# Tuning a nanobody against a Rhodobacter phage tail assembly chaperone

The target was the phage tail assembly chaperone protein (E, or 41 or 14) from Rhodobacter.

Target sequence: MSRRGEGEAAFTFKGADYRLVIDFNALADFEDQIGENAFARLDRSLDVPLTAVEQRAFLWAALRDQHPQIDLRAAGKMVKAGRLAFRAALASFLAEPETGEEEEEEEGAGESGGGK

Starting nanobody, numbered sequentially along the chain: QVQLVESGGGLVQAGGSLRLSCAASGFTVIKYLMHWYRQAPGKEREWVAAISRYEDDTHYADSVKGRFTISRDNAKNTVYLQMNSLKPEDTAVYYCNVYRRRGPIDLESYWGQGTQVTVSS

All structures and binding outcomes here were computed predictions, and none was measured at the bench.

## Round 1: K31R

Lys31 in CDR1 rested against target Glu96 and shared a backbone hydrogen bond with it. Per the model, binding after K31R moved neither up nor down, so the starting design stayed. Arg31 made the same contacts, probably because a main-chain bond depends little on which long, basic side chain is attached.

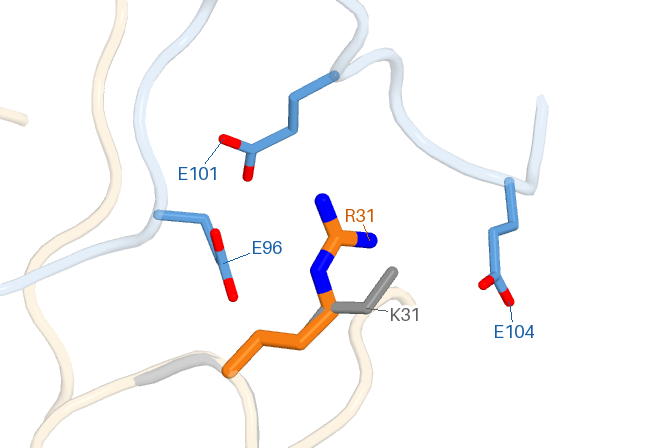
K31R near target Glu96 and Glu101, with the old binder laid onto the new pose, the old side chain gray, the new one orange and target residues blue. The close-ups each come from a single predicted structure, whose polar contacts are dashed; the text goes by what most predictions agree on, which may be fewer bonds.

## Round 2: L107V

Leu107 in CDR3 lay against target Leu90, Ala91 and Leu94. The L107V variant was predicted to outperform the start and became the best design so far. Val107 touched only Ala91, while binder Leu33 and Tyr54 lost hydrogen bonds to the target. These thinner contacts did not explain the gain.

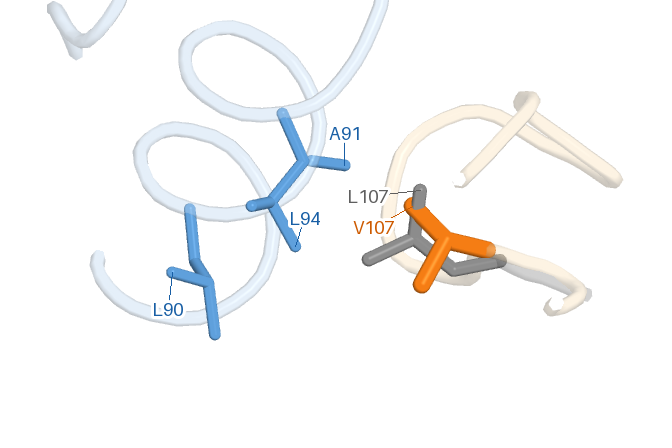
L107V beside target Leu90, Ala91 and Leu94.

## Round 3: K31R+Y32N

In CDR1, Lys31 now formed a salt bridge with target Glu101, and Tyr32 covered target Ala95 and Glu96. After K31R+Y32N, the nanobody was expected to bind more tightly, and both swaps were kept. Arg31 formed a salt bridge with Glu96, which Asn32 only grazed. The smaller neighbour may have given arginine access to that carboxylate, but neither swap could be credited alone.

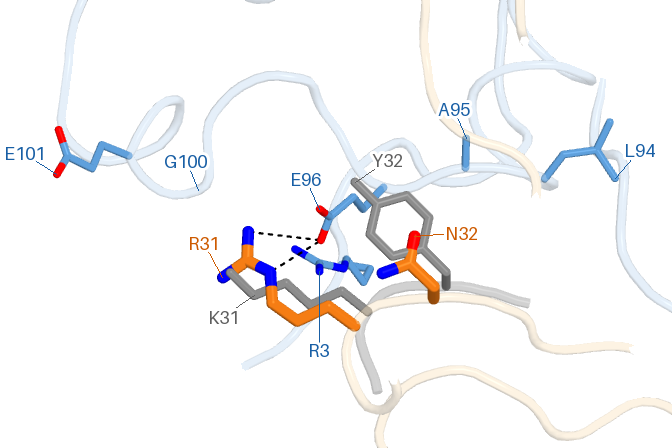
K31R+Y32N with target Ala95, Glu96 and Glu101.

## Round 4: I105T

Ile105 in CDR3 sat on Arg87 and Ala88 of a target helix. With I105T swapped in, the modelled nanobody ended up binding much like the best design so far, and isoleucine stayed. Threonine touched the same pair, suggesting that a smaller beta-branched residue could cover this spot.

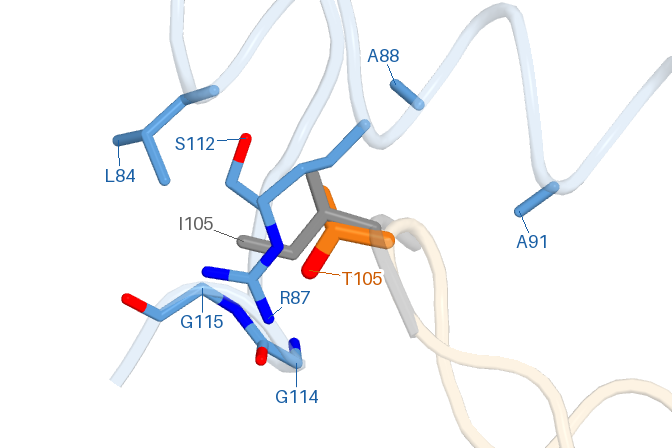
I105T against target Leu84, Arg87, Ala88 and Ala91.

## Round 5: Y54E+D106H

Tyr54 in CDR2 leaned on target Arg3, and Asp106 in CDR3 made a salt bridge with target Arg87. The model suggested that Y54E+D106H left recognition about the same, and the pair was not kept. In a shifted pose, Glu54 had no stable partner, His106 hydrogen-bonded to Arg87, and binder Glu44 gained a salt bridge with target Arg44. The new polar contacts may have offset the losses.

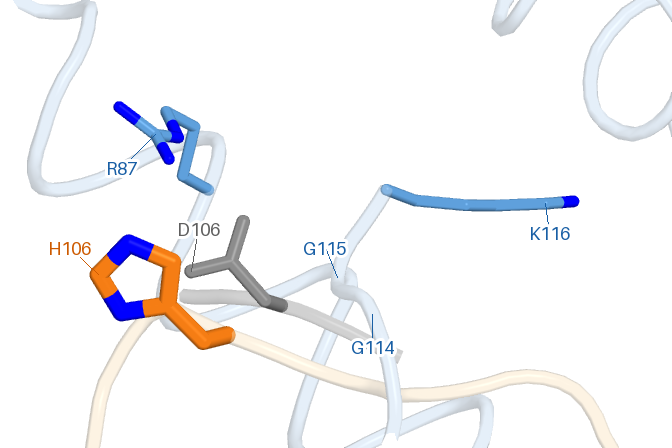
D106H beside target Arg87.

## Round 6: Y54L+G103R

Binder Tyr54 still lay against target Arg3, while Gly103 in CDR3 just brushed target Glu98. The predicted call on Y54L+G103R was reduced binding, and both swaps were dropped. Neither new side chain held a lasting contact. Losing the aromatic ring or the glycine's backbone freedom could have been responsible, but the pairing hid which.

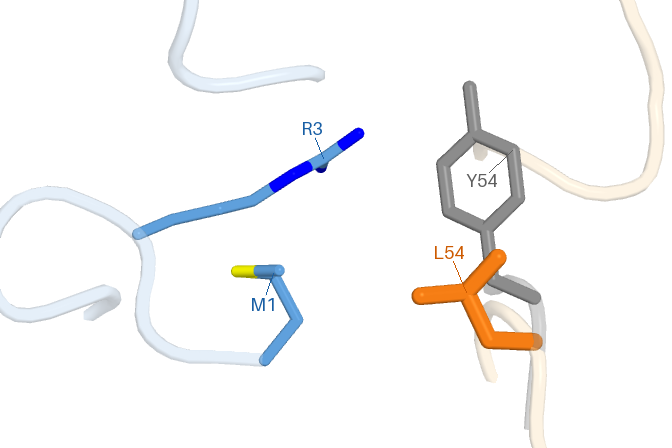
Y54L near target Met1 and Arg3.

## Round 7: R53Y

Arg53 in CDR2 formed a salt bridge with target Glu6 and hydrogen bonds to the target backbone at Ser92 and Ala95. Computed binding after R53Y held roughly level with the best design so far, so arginine remained. The pose shifted, with Tyr53 lying on Glu6 and bonding to the backbone of target Phe93. Another long hydrogen-bond donor could apparently stand in without the charge.

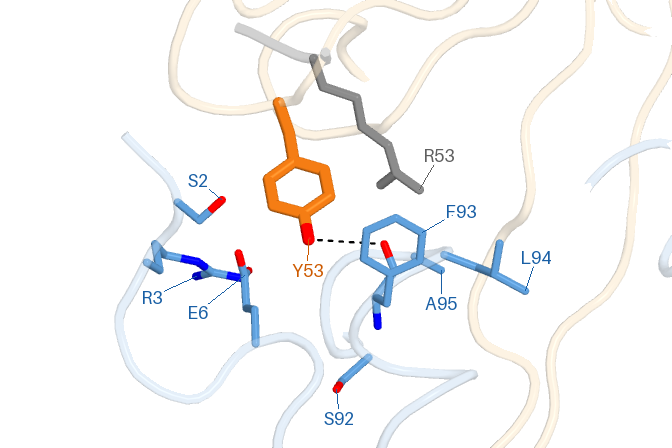
R53Y among target Glu6, Ser92, Phe93 and Ala95.

## Round 8: S52E

Ser52 in CDR2 had no consistent contact with the target. The S52E variant performed better in the model than the best design so far and replaced it. Glu52 reached target Phe24, and binder Glu44 gained a salt bridge with target Arg44, although binder Arg53 lost one backbone hydrogen bond. Glutamate's methylenes plausibly met the ring while its carboxylate stayed solvated.

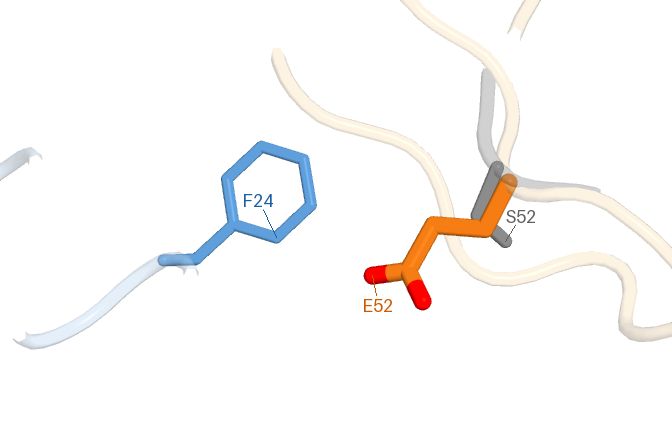
S52E next to target Phe24.

## Round 9: R53N

Binder Arg53 now paired with target Glu6 and bonded to the backbone of target Ser92 and Phe93. After R53N, the nanobody was predicted to bind far more loosely, and the swap was discarded. Asn53 made only a hydrogen bond to target Glu96, and framework Tyr37 came off target Asp43. Given the earlier tolerance of tyrosine, the likely problem was insufficient reach.

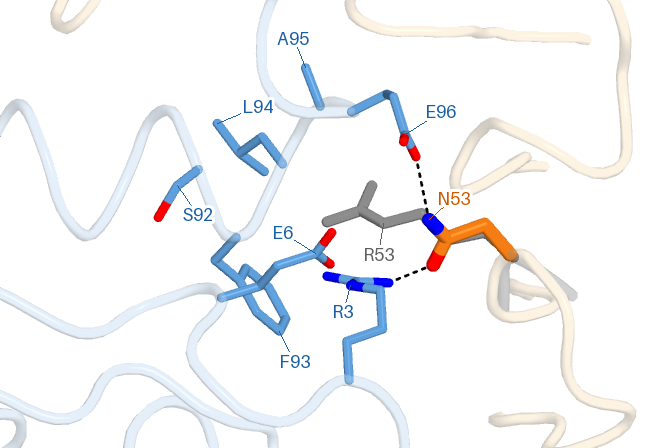
R53N with target Glu6, Ser92, Phe93 and Glu96.

## Round 10: I105T

With Glu52 in place, binder Ile105 still rested on target Arg87 and Ala88. Swapping in I105T left predicted binding close to that of the best design so far, and it was not carried forward. Thr105 additionally touched target Leu84, and binder Val107 reached target Leu94, but this extra packing seemed to count for little.

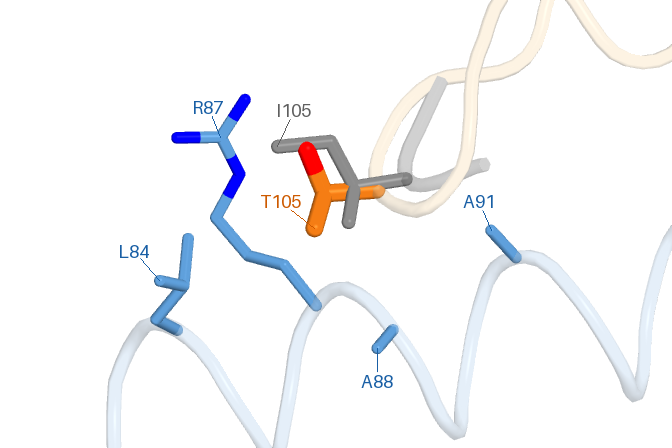
I105T alongside target Leu84, Arg87, Ala88 and Ala91.

## Round 11: N32Y+R101K

Asn32 in CDR1 only skimmed target Glu96 and Glu102, while Arg101 in CDR3 stretched over target Ala91, Ala95, Glu96 and Glu98. The model suggested that N32Y+R101K enhanced recognition, making this the best design so far.

The pose shifted. The restored Tyr32 lay on target Pro97 and hydrogen-bonded to target Glu105, Lys101 formed a salt bridge with target Glu96, and binder Arg31 bonded to the backbone of target Glu98. Aromatic rings suit proline and lysine suits an acidic loop, so both swaps may have contributed.

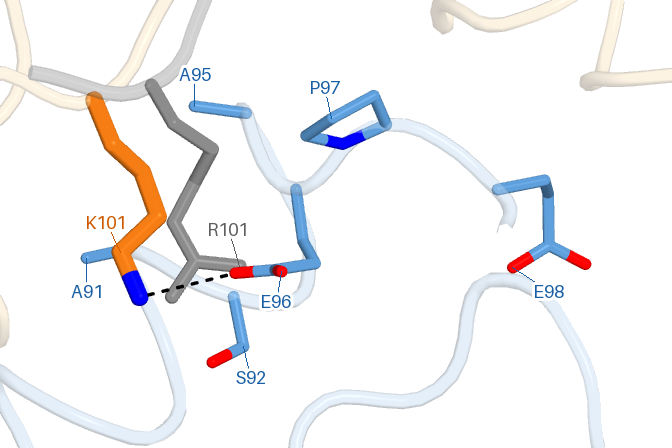
R101K near target Ala91, Ala95, Glu96, Pro97 and Glu98.

## Round 12: R100V

Arg100 in CDR3 made only glancing contact with target Ala95 and Glu105. Per the model, binding after R100V fell sharply, and arginine was retained. Val100 still grazed Ala95, but the pose moved: binder Arg31 lost its bonds to target Glu98, Tyr32 left target Pro97, and binder Glu44 approached the like-charged target Glu36. Arginine may have acted indirectly, by supporting CDR3's shape or attracting the acidic loop.

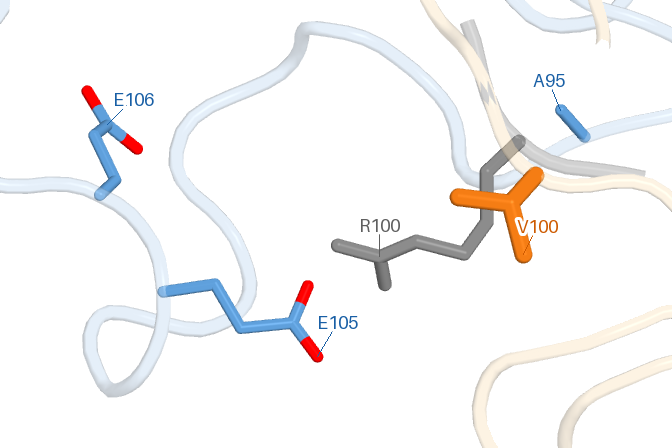
R100V with target Ala95, Glu105 and Glu106.

## Round 13: I105V

Binder Ile105 continued to cover target Arg87 and Ala88. The I105V variant was computed to perform on par with the best design so far and was set aside. Valine kept both contacts, as threonine had, so isoleucine's extra carbon appeared dispensable.

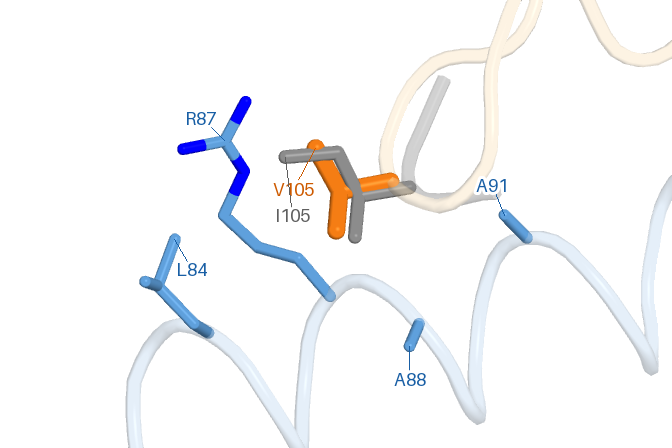
I105V facing target Leu84, Arg87, Ala88 and Ala91.

## Round 14: D106T

Binder Asp106 held its salt bridge with target Arg87. After D106T, the nanobody was expected to bind much more weakly, so aspartate stayed. In a shifted pose, Thr106 lost Arg87 and scarcely reached target Ala91. Histidine had preserved a hydrogen bond to that arginine in round 5, which suggested that some polar link to it mattered.

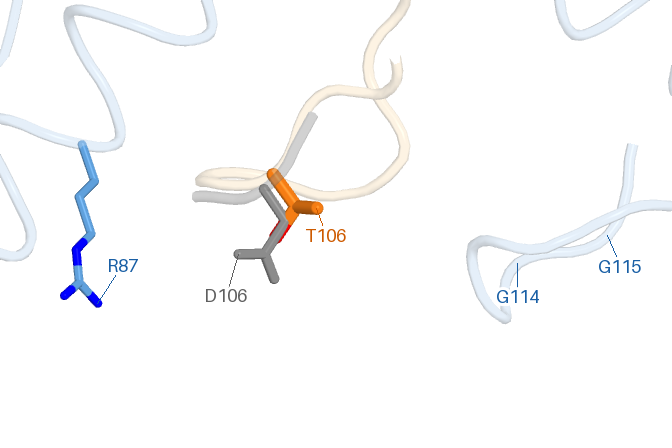
D106T near target Arg87, Gly114 and Gly115.

## Round 15: K101V

Binder Lys101 lay along target Ala95 and paired with target Glu96. With K101V swapped in, the design ended up a far weaker binder in the model and was rejected. Val101 touched only target Ala91, and CDR1 slipped from target Pro97 and Glu98 back to Ala95 and Glu96. A long, basic side chain here probably helped to position the acidic loop.

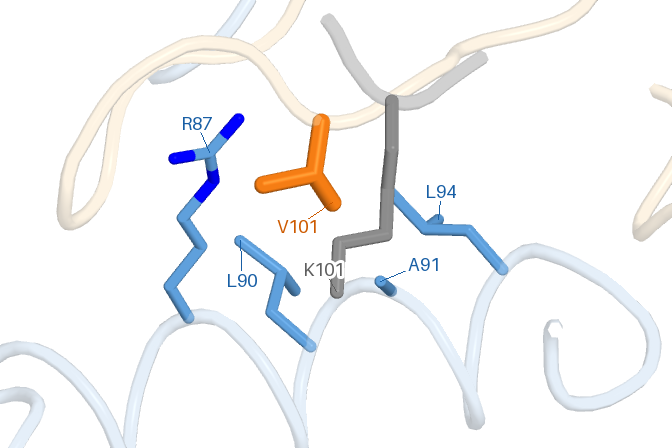
K101V with target Arg87, Leu90, Ala91 and Leu94, the old binder laid onto the new pose.

## Round 16: R102Q

Arg102 in CDR3 had no settled partner on the target. The model suggested that R102Q had little effect on recognition, and the swap was not adopted. Gln102 found no partner either, so this charge seemed less important than those of the two preceding residues.

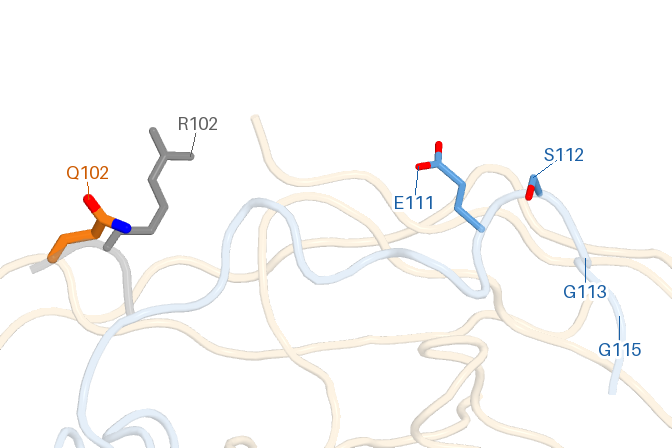
R102Q with target Glu111, Ser112, Gly113 and Gly115.

## Round 17: E52M

Binder Glu52 rested against target Phe24. For E52M, the predicted call was greatly reduced binding, and glutamate was kept. Met52 still touched Phe24 and added target Gly5, which binder Arg53 lost. The contacts hardly explained so large a drop, though it suggested that glutamate's charge or polarity mattered as well as its reach.

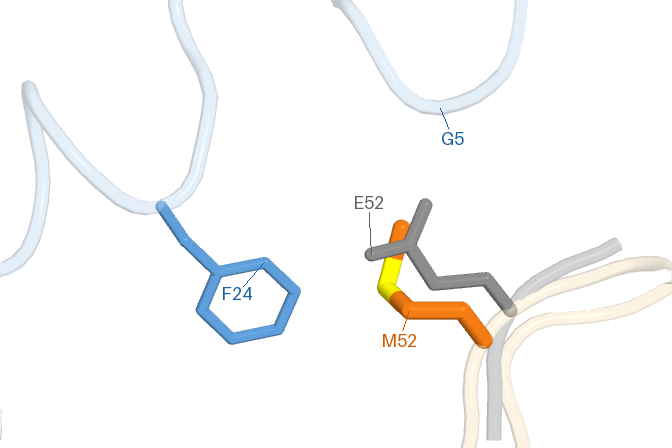
E52M beside target Gly5 and Phe24.

## The best design

The overall best came from round 11 and differed from the start by K31R+S52E+R101K+L107V, with position 32 back at tyrosine. It was predicted to bind far better than the starting nanobody, through a confidently modelled interface.

Final sequence: QVQLVESGGGLVQAGGSLRLSCAASGFTVIRYLMHWYRQAPGKEREWVAAIERYEDDTHYADSVKGRFTISRDNAKNTVYLQMNSLKPEDTAVYYCNVYRKRGPIDVESYWGQGTQVTVSS

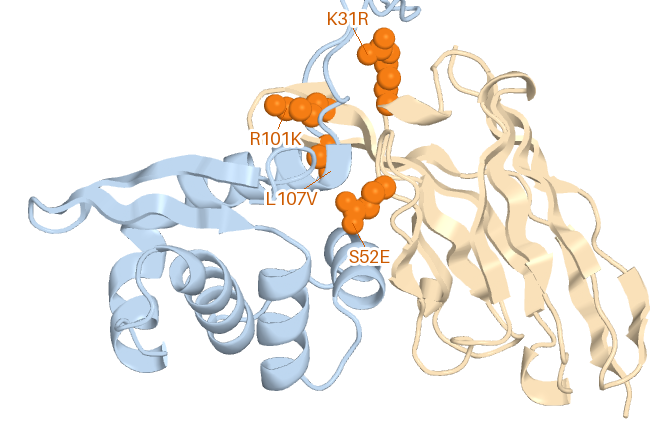
The whole final complex, with the target pale blue, the binder pale orange and the side chains that differ from the start as orange spheres.

## What this target wants from a binder

The predictions favored basic and aromatic residues facing the target's acidic loop. Binder Lys101 paired with target Glu96, Arg31 held the loop's backbone, and Tyr32 covered target Pro97. Arginine was also strongly preferred to valine at binder position 100, despite little direct contact.

In CDR2, the model favored glutamate at 52 against target Phe24, and a long hydrogen-bond donor at 53 that reached the backbone around target Phe93. In CDR3, it favored a polar partner for target Arg87 at 106 and valine over leucine at 107. Position 105 accepted isoleucine, valine or threonine, and 102 tolerated glutamine.

The remaining interface included binder Leu33, His35, Tyr37 and Trp47 around target Phe39, binder His59 on target Phe24, and binder Arg45 and Trp111 at target Asp43. These positions were never varied, so their preferences remained untested.

The changes to avoid, according to the predictions, were valine at binder position 100 or 101, the short asparagine at 53, threonine at 106, methionine at 52, and the Y54L+G103R pair.